# Shaping a nanobody against a phosphohistidine phosphatase

The target is a phosphohistidine phosphatase from Verrucomicrobiota.

Target sequence: MTRRLIVMRHAESSWDSSMGSDHERTLNERGRKDAPRVGAALVQKGWIPELVLSSDAQRTSETFAGLSESFPGKVEARFLSSFYLAGPRAAEEEVVHLEGTVSCVLLLGHNPGWESLVEALSGEKVVMKPATAALLTLELDDWQGAMQAGKWKLEDVICPRET

Starting nanobody, numbered sequentially along the chain: EVQLVESGGGVVQPGGSLRLSCAASGFTSNNYISYWYRQAAGIERELIAYIGLDGTINYVDSVKGRFTISRDNSENTMYLQMNSLRAEDTGLYYCARRELIPLGPGRVLLTYIHWGQGTLVTVSS

Predicted complex (target, then binder):
């Protein structure tokens, strides 16, 4: 079965709007514009997630809201404290428990851990600017083997900016 | 049955103002994302503004400072106040809505997007 994994860094955020912690930082104007653009690009390419596993930070939550606006079907989102400023191990611990009916999952998180995650999955080094999404495939029957089955193929990278 | 109905469109001169309304019925949640889109003839539908689940308001650059999105949950109605209208604002304006349904701690389901029928705004001399 072809499994699709979208590894996405949250959209651009601002320090100016926060009166609280890093966890509460919001998107800036560019980030609010870029998130819907990436969502539309995913739909156009036929990469529509059934499930989003996201950090529980405000900026990832806001990225999800914009990102998902154009998704044609229902989508479940899980906001995980374990993904906040996390890396490949946190992603692995969630992905290996996914049910076999799930074919396309988006992982929404933070750098540098998410750049490390793309490299761990694919062997490719990808610079992930804000709102960058790496599109990965693997022939995999059971998600429990996601990190042990073989290399994920990096099919595409969506970057709303070429900078 | 869920339904969104836009109203308030019409013909207006450049520099004028219009207020669009979007009446929602059949929805059972106050936890939703609210959108305004527009579509000019021959181009794809463009998101112009939205209100997120936490009330965060977002605009695209072309309407920022001229348009104001708001909602009134007690009347189940969303609004778009459009000021300083320009010829390039001409188009069919859609409201849209997606409900967020809690499934458990930290887990939500974002439903199918629901579209209104659209209301025509024409900005011409």
């Amino acid at each position: 079965m072809t499994r699709r994994l979208i590894v996405m860094r949250h959209a651009e955020s601002s320090w100016d709007s926060s009166m609280g912690s890093d966890h509460e930082r919001t998107l800036n104007e560019r980030g609010r514009k870029d998130a819907p653009r990436v969502g539309a690009a995913l739909v156009q390419k036929g990469w529509i997630p059934e499930l989003v596993l996201s950090s529980d930070a405000q900026r990832t939550s806001e990225t999800f809201a914009g990102l998902s606006e154009s998704f044609p079907g229902k989508v479940e989102a899980r906001f995980l404290s374990s993904f906040y400023l996390a890396g490949p191990r946190a992603a692995e611990e969630e992905v290996v428990h996914l049910e076999g009916t799930v074919s396309c999952v988006l992982l929404l998180g933070h750098n540098p851990g998410w750049e490390s995650l793309v490299e761990a999955l694919s062997g490719e080094k990808v610079v992930m600017k804000p709102a960058t999404a790496a599109l990965l495939t693997l022939e995999l029957d059971d998600w429990q083997g996601a990190m042990q089955a073989g290399k994920w193929k990096l099919e595409d990278v969506i970057c709303p900016r070429e900078t | 049955e869920v339904q969104l109905v836009e109203s308030g469109g019409g013909v207006v001169q450049p520099g004028g103002s219009l207020r669009l309304s979007c009446a929602a019925s059949g929805f059972t949640s106050n936890n939703y994302i609210s959108y305004w889109y527009r579509q000019a003839a021959g181009i794809e539908r463009e998101l112009i503004a939205y209100i997120g689940l936490d009330g965060t308001i977002n605009y695209v650059d072309s309407v920022k400072g001229r348009f104001t999105i708001s909602r009134d949950n007690s009347e189940n109605t969303m609004y778009l106040q459009m000021n300083s209208l320009r010829a390039e604002d001409t188009g069919l304006y859609y409201c849209a809505r997606r409900e967020l349904i809690p499934l458990g701690p930290g887990r939500v389901l974002l439903t199918y997007i629901h579209w209104g029928q659209g209301t025509l705004v024409t900005v011409s001399s």

All structures and effects on binding are computed, not measured, and may be mistaken.

## The CDR3 strand

What happens with Leu110 to His and Thr111 to Val in the binder's CDR3? Leu110 rests against target Phe64 and Val75 and pairs with the Val75 backbone, while Thr111 only grazes target Gly73 and Lys74.

Result: The mutant ranks far below the start, which remains the incumbent. No reliable complex emerges. Polar histidine may suit this hydrophobic patch poorly, though either replacement could be responsible.

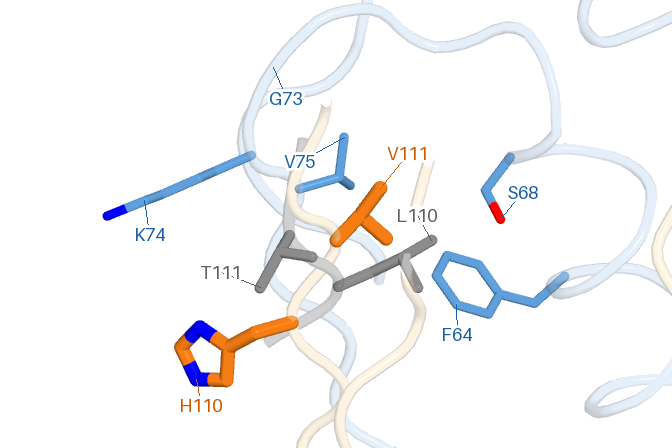
Leu110 to His and Thr111 to Val near target Phe64, Lys74 and Val75, with old side chains gray, new ones orange and target residues blue. Each close-up shows one of several predicted models, with close polar atoms joined by dashes; only those that persist from model to model count as bonds in the text.

How about Val108 to Ile with Leu109 to Thr? Val108 touches target Ala77 and hydrogen bonds with it backbone to backbone, and Leu109 lies across target Lys74 and Glu76.

Result: The pair is predicted to be strongly deleterious, leaving the binder's placement uncertain. Threonine may cover those long target side chains less well, or isoleucine may crowd the strand.

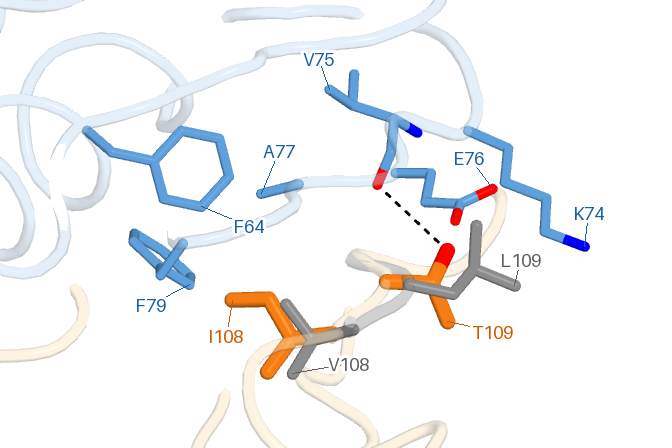
Val108 to Ile and Leu109 to Thr beside target Lys74, Glu76 and Ala77.

What do Asp54 to Leu and Leu110 to Lys do together? Asp54, in CDR2, hydrogen bonds to target Gln58 near the like-charged Glu62, while Leu110 covers target Phe64 and Val75.

Result: This mutant ranks much lower and has no dependable bound structure. A charge on the hydrophobic patch is a plausible cause, but its effect is not isolated.

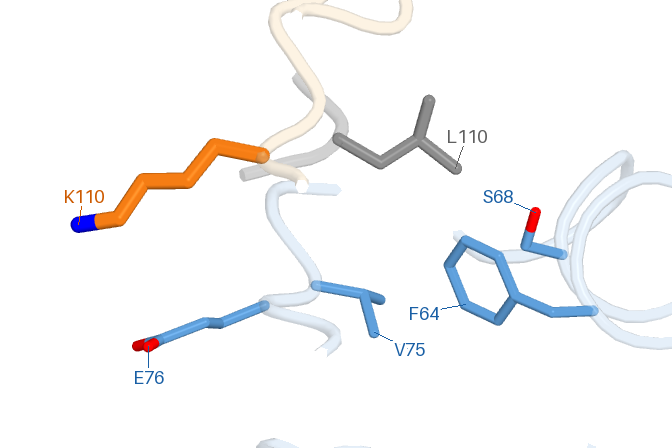
Leu110 to Lys near target Phe64 and Val75.

And Leu110 to Asp alone, at that same contact with target Phe64 and Val75?

Result: The single replacement is predicted to be highly deleterious, with no convincing complex. Burying a carboxylate is costly, and a need for nonpolar packing here would also fit the histidine and lysine mutants.

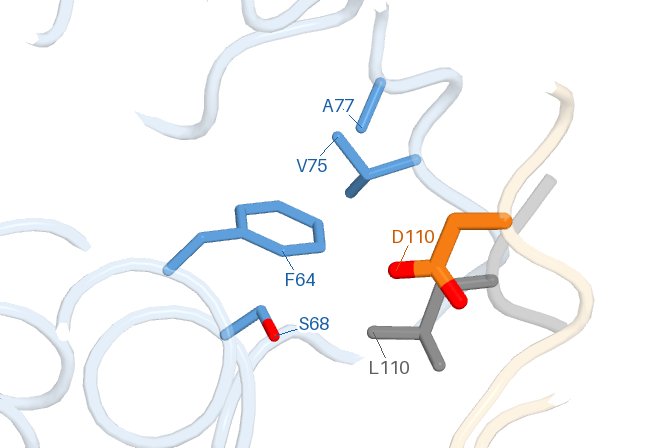
Leu110 to Asp among target Phe64, Ser68 and Val75.

How do Tyr35 to Asn and Val108 to Trp fare? Tyr35, in CDR1, sits against target Glu69, and Val108 meets target Ala77 through both packing and backbone pairing.

Result: The mutant ranks far lower, and no trustworthy binding arrangement appears. Tryptophan may be too bulky for the paired strands, and asparagine may be too short to reach target Glu69, but the effects cannot be separated.

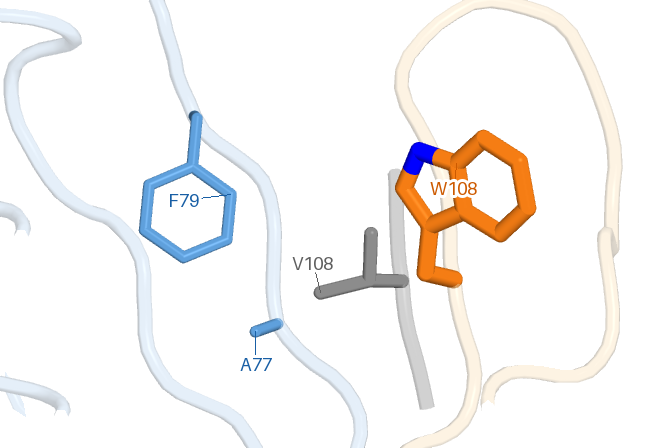
Val108 to Trp next to target Ala77 and Phe79.

What does a charge reversal, Arg107 to Glu, bring? The binder's arginine forms a salt bridge with target Glu76, but also leans on the positive target Arg78.

Result: It ranks far lower, and its position on the target is unresolved. Repulsion from target Glu76 probably outweighs any attraction to Arg78. The starting design is still the incumbent.

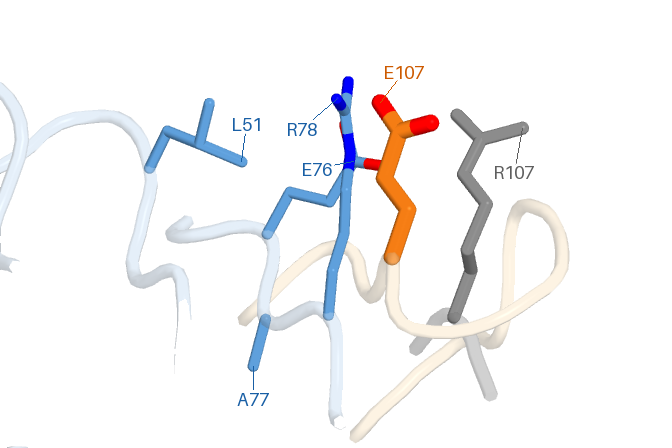
Arg107 to Glu, laid onto the earlier design's pose, with target Glu76, Ala77 and Arg78.

## The target's helix and the adjoining loop

What comes of Asp54 to Tyr with Tyr112 to Gln? Asp54 hydrogen bonds to target Gln58 close to the negative Glu62, and Tyr112, in CDR3, lies against target Gly73 and Lys74.

Result: The pair is predicted to be beneficial and becomes the incumbent. Tyr54 settles on target Glu62 and Ala65, binder Leu53 gains contact with Ala65, and Gln112 only brushes target Pro72, Gly73 and Lys74. Trading charge repulsion for packing along the helix is a likely explanation, although neither replacement is tested alone.

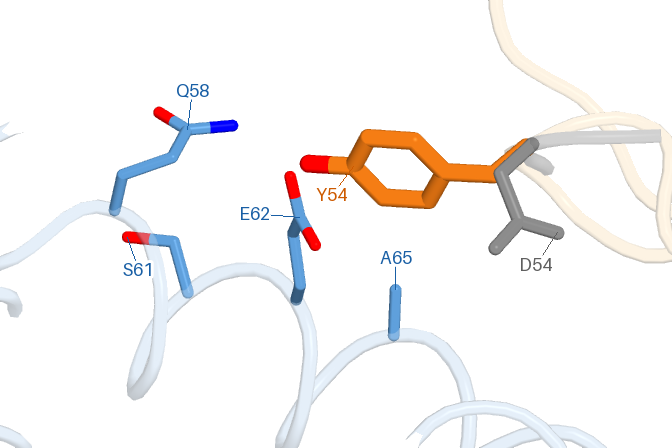
Asp54 to Tyr, with the old binder laid onto the new pose, near target Gln58, Glu62 and Ala65.

What about Ile113 to Arg? This CDR3 isoleucine makes no lasting contact with the target.

Result: The mutant ranks higher and takes over as incumbent. Arg113 hydrogen bonds to the backbone of target Phe71 and Pro72. Its long side chain probably helps by bringing hydrogen bond donors to the loop's exposed carbonyls.

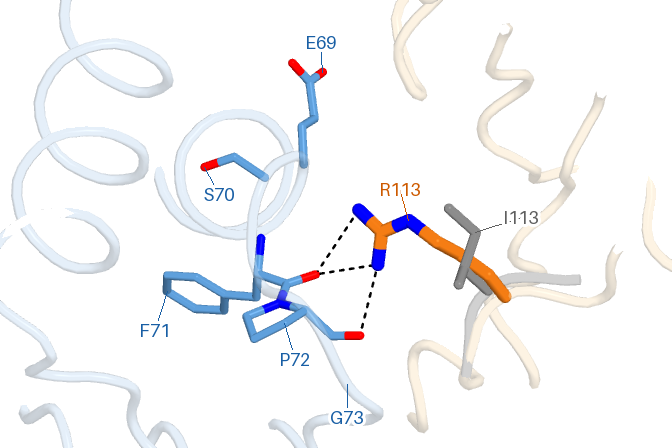
Ile113 to Arg beside target Glu69, Phe71 and Pro72.

How does Arg113 to Ser compare, given that the arginine reaches the backbone of target Phe71 and Pro72?

Result: The replacement is predicted to be roughly neutral, so the incumbent keeps Arg113. Ser113 has no consistent target contact. This casts doubt on the hydrogen bonds as the source of the previous gain, which may owe as much to exchanging a hydrophobic side chain for a polar one.

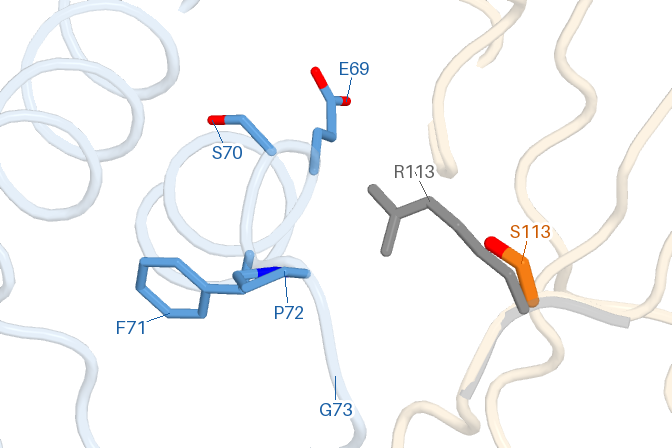
Arg113 to Ser beside target Glu69, Phe71 and Pro72.

## Packing on the strand and helix

What does Val108 to Ile do by itself? In the incumbent, Val108 pairs with the backbone of target Ala77 and touches both Ala77 and Phe79.

Result: It ranks lower, and valine stays. Ile108 retains those contacts and adds one with target Phe64, so the contacts alone do not explain the drop. The site may simply fit a small side chain best.

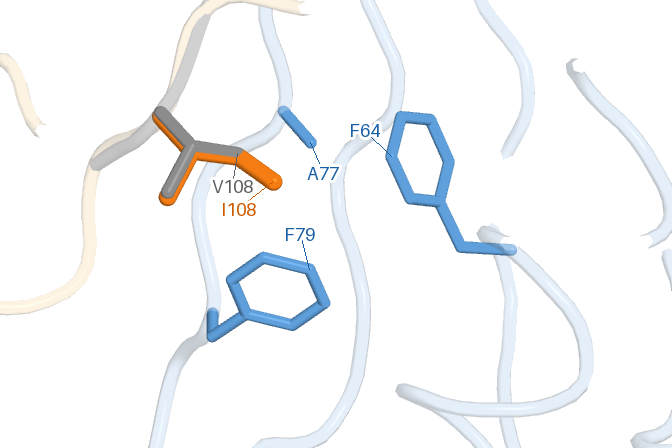
Val108 to Ile among target Phe64, Ala77 and Phe79.

Where do Tyr54 to Phe and Arg113 to Leu lead? Tyr54 rests on target Glu62 and Ala65, while Arg113 bonds to the backbone of target Phe71 and Pro72.

Result: Together they are predicted to be strongly deleterious. Phe54 keeps the helix packing, but Leu113 finds no regular partner, and binder Arg98 loses its hydrogen bond to the backbone of target Ser68. Since serine is tolerated at 113, a return to a hydrophobic residue may be the trouble, though the missing tyrosine hydroxyl could matter too.

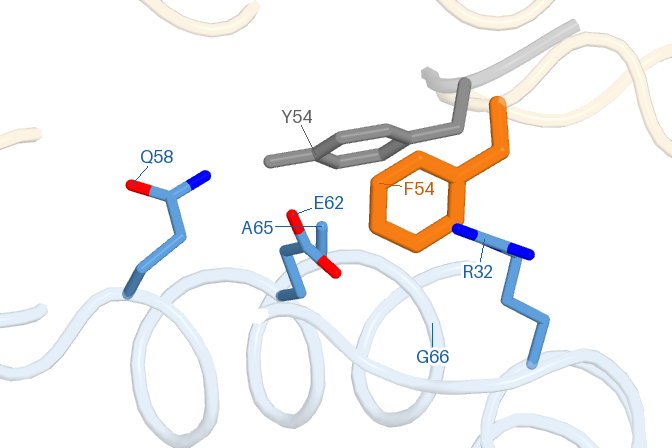
Tyr54 to Phe near target Gln58, Glu62 and Ala65.

## CDR3 and the target's backbone

What follows from Arg98 to Asp with Leu110 to Tyr? Arg98, in CDR3, hydrogen bonds to the backbone of target Ser68, Phe71 and Gly73. Leu110 now touches target Ser68 and Val75 and still pairs with the Val75 backbone.

Result: The mutant ranks far below the incumbent, without a credible bound position. Aspartate cannot donate hydrogen bonds to backbone carbonyls, and tyrosine may be too large or polar for the leucine's site. Either could account for the fall.

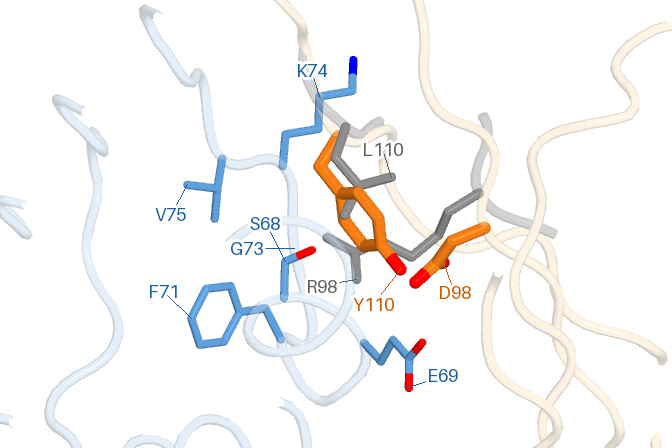
Arg98 to Asp and Leu110 to Tyr near target Ser68, Phe71, Gly73 and Val75.

What if the only replacement is Arg98 to Gln, at that link to the backbone of target Ser68, Phe71 and Gly73?

Result: This is predicted to be highly deleterious. Gln98 merely skims target Ser68, and the binder shifts. Its Ile33, Tyr35 and Tyr50 lose interactions with target Glu69, while its Tyr37, Glu44 and Leu53 pick up target Glu69, Arg37 and Phe79, respectively. Glutamine can donate hydrogen bonds, but seems to lack the reach or charge that holds the binder in place.

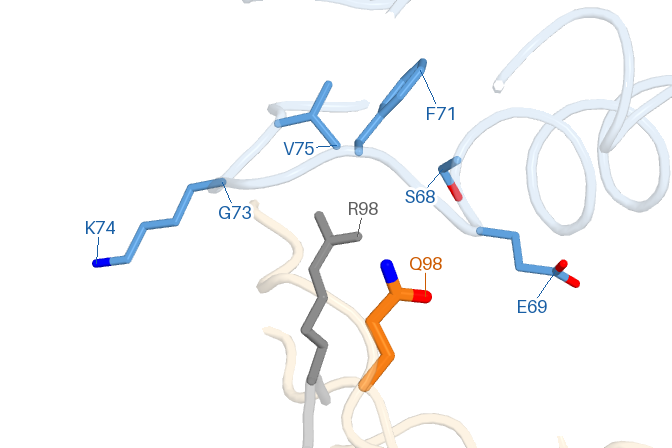
Arg98 to Gln with target Ser68, Glu69, Phe71 and Gly73.

What is the effect of Gly106 to Leu? This CDR3 glycine forms a backbone hydrogen bond with target Phe79.

Result: The mutant ranks lower and is set aside. Leu106 keeps the bond and adds packing against target Phe79, so the contacts offer no clear reason. Perhaps the loop needs the backbone freedom of glycine.

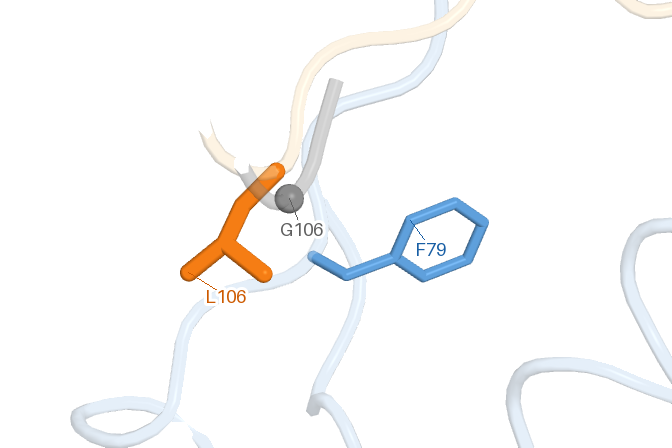
Gly106 to Leu next to target Phe79.

How do Gly52 to Thr and Arg98 to Thr turn out? Gly52, in CDR2, has only slight contact with target Glu69, while Arg98 holds the backbone of target Ser68, Phe71 and Gly73.

Result: The pair ranks much lower. Neither threonine engages the target steadily, and the binder moves, again giving up the interactions of its Ile33, Tyr35 and Tyr50 with target Glu69. Binder Arg107, Leu110 and Arg113 gain packing on target Arg78, Phe64 and Glu69, respectively. The resemblance to the glutamine mutant points to the loss of Arg98, though Thr52 may contribute.

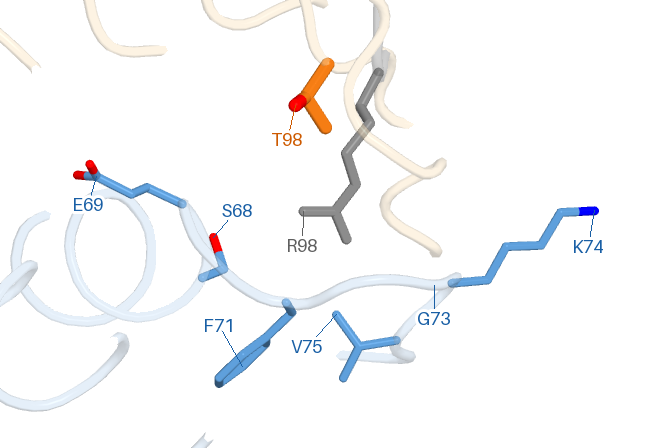
Arg98 to Thr with target Ser68, Glu69, Phe71 and Gly73.

## Around target Glu69

What does Tyr50 to Ile do in CDR2? The tyrosine both hydrogen bonds to target Glu69 and lies against it.

Result: The replacement is predicted to be beneficial, making this the new incumbent. Ile50 still touches target Glu69 without the hydrogen bond, and binder Val108 loses contact with target Phe79. These losses do not explain the gain, but a smaller nonpolar side chain may fit the glutamate's carbon stem more comfortably.

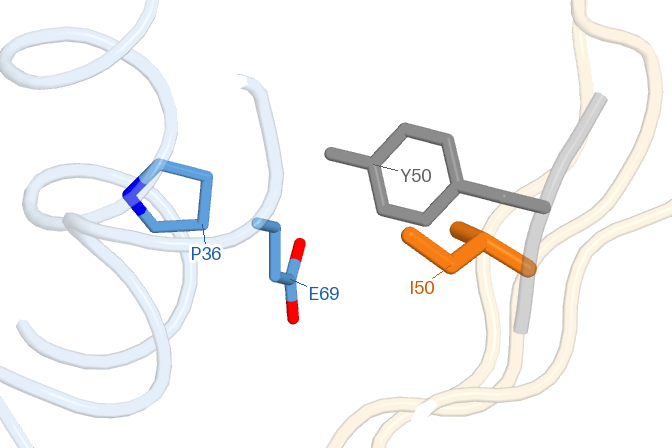
Tyr50 to Ile near target Pro36 and Glu69.

## What this target wants

The best design carries Tyr50 to Ile, Asp54 to Tyr, Tyr112 to Gln and Ile113 to Arg. It ranks far higher than the start, and its interface is predicted with confidence.

Final sequence: EVQLVESGGGVVQPGGSLRLSCAASGFTSNNYISYWYRQAAGIERELIAIIGLYGTINYVDSVKGRFTISRDNSENTMYLQMNSLRAEDTGLYYCARRELIPLGPGRVLLTQRHWGQGTLVTVSS

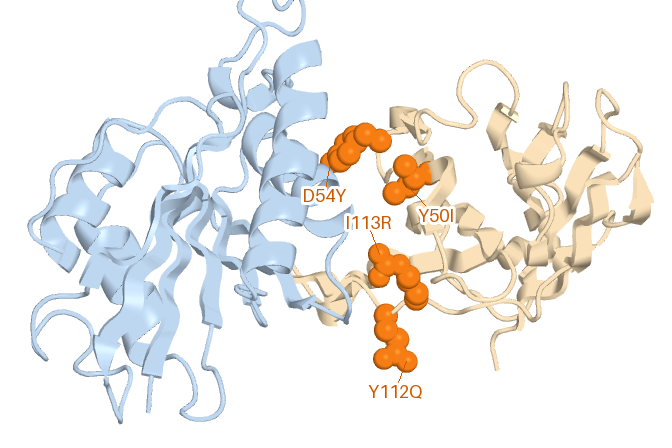
The whole final complex, with the target pale blue, the binder pale orange and side chains that differ from the start as orange spheres.

The predictions favor a CDR3 whose positions 106, 108 and 110 pair with the backbone of target Phe79, Ala77 and Val75. Along that binder strand they prefer glycine at 106, compact valine at 108, leucine at 110 and probably 109, and arginine at 107 opposite target Glu76. Binder Arg98 appears to be the anchor, reaching the target backbone where helix turns into loop.

On the helix, the favored binder has Ile33, Tyr35 and Ile50 around target Glu69, Leu53 on target Ala65, and Tyr54 over target Glu62 and Ala65. Binder position 113 seems to want a polar residue, with arginine and serine about equal. The predictions argue against shortening Arg98, placing an acid at 107 or 110, and adding bulk at 106 or 108, even when that bulk makes new contacts.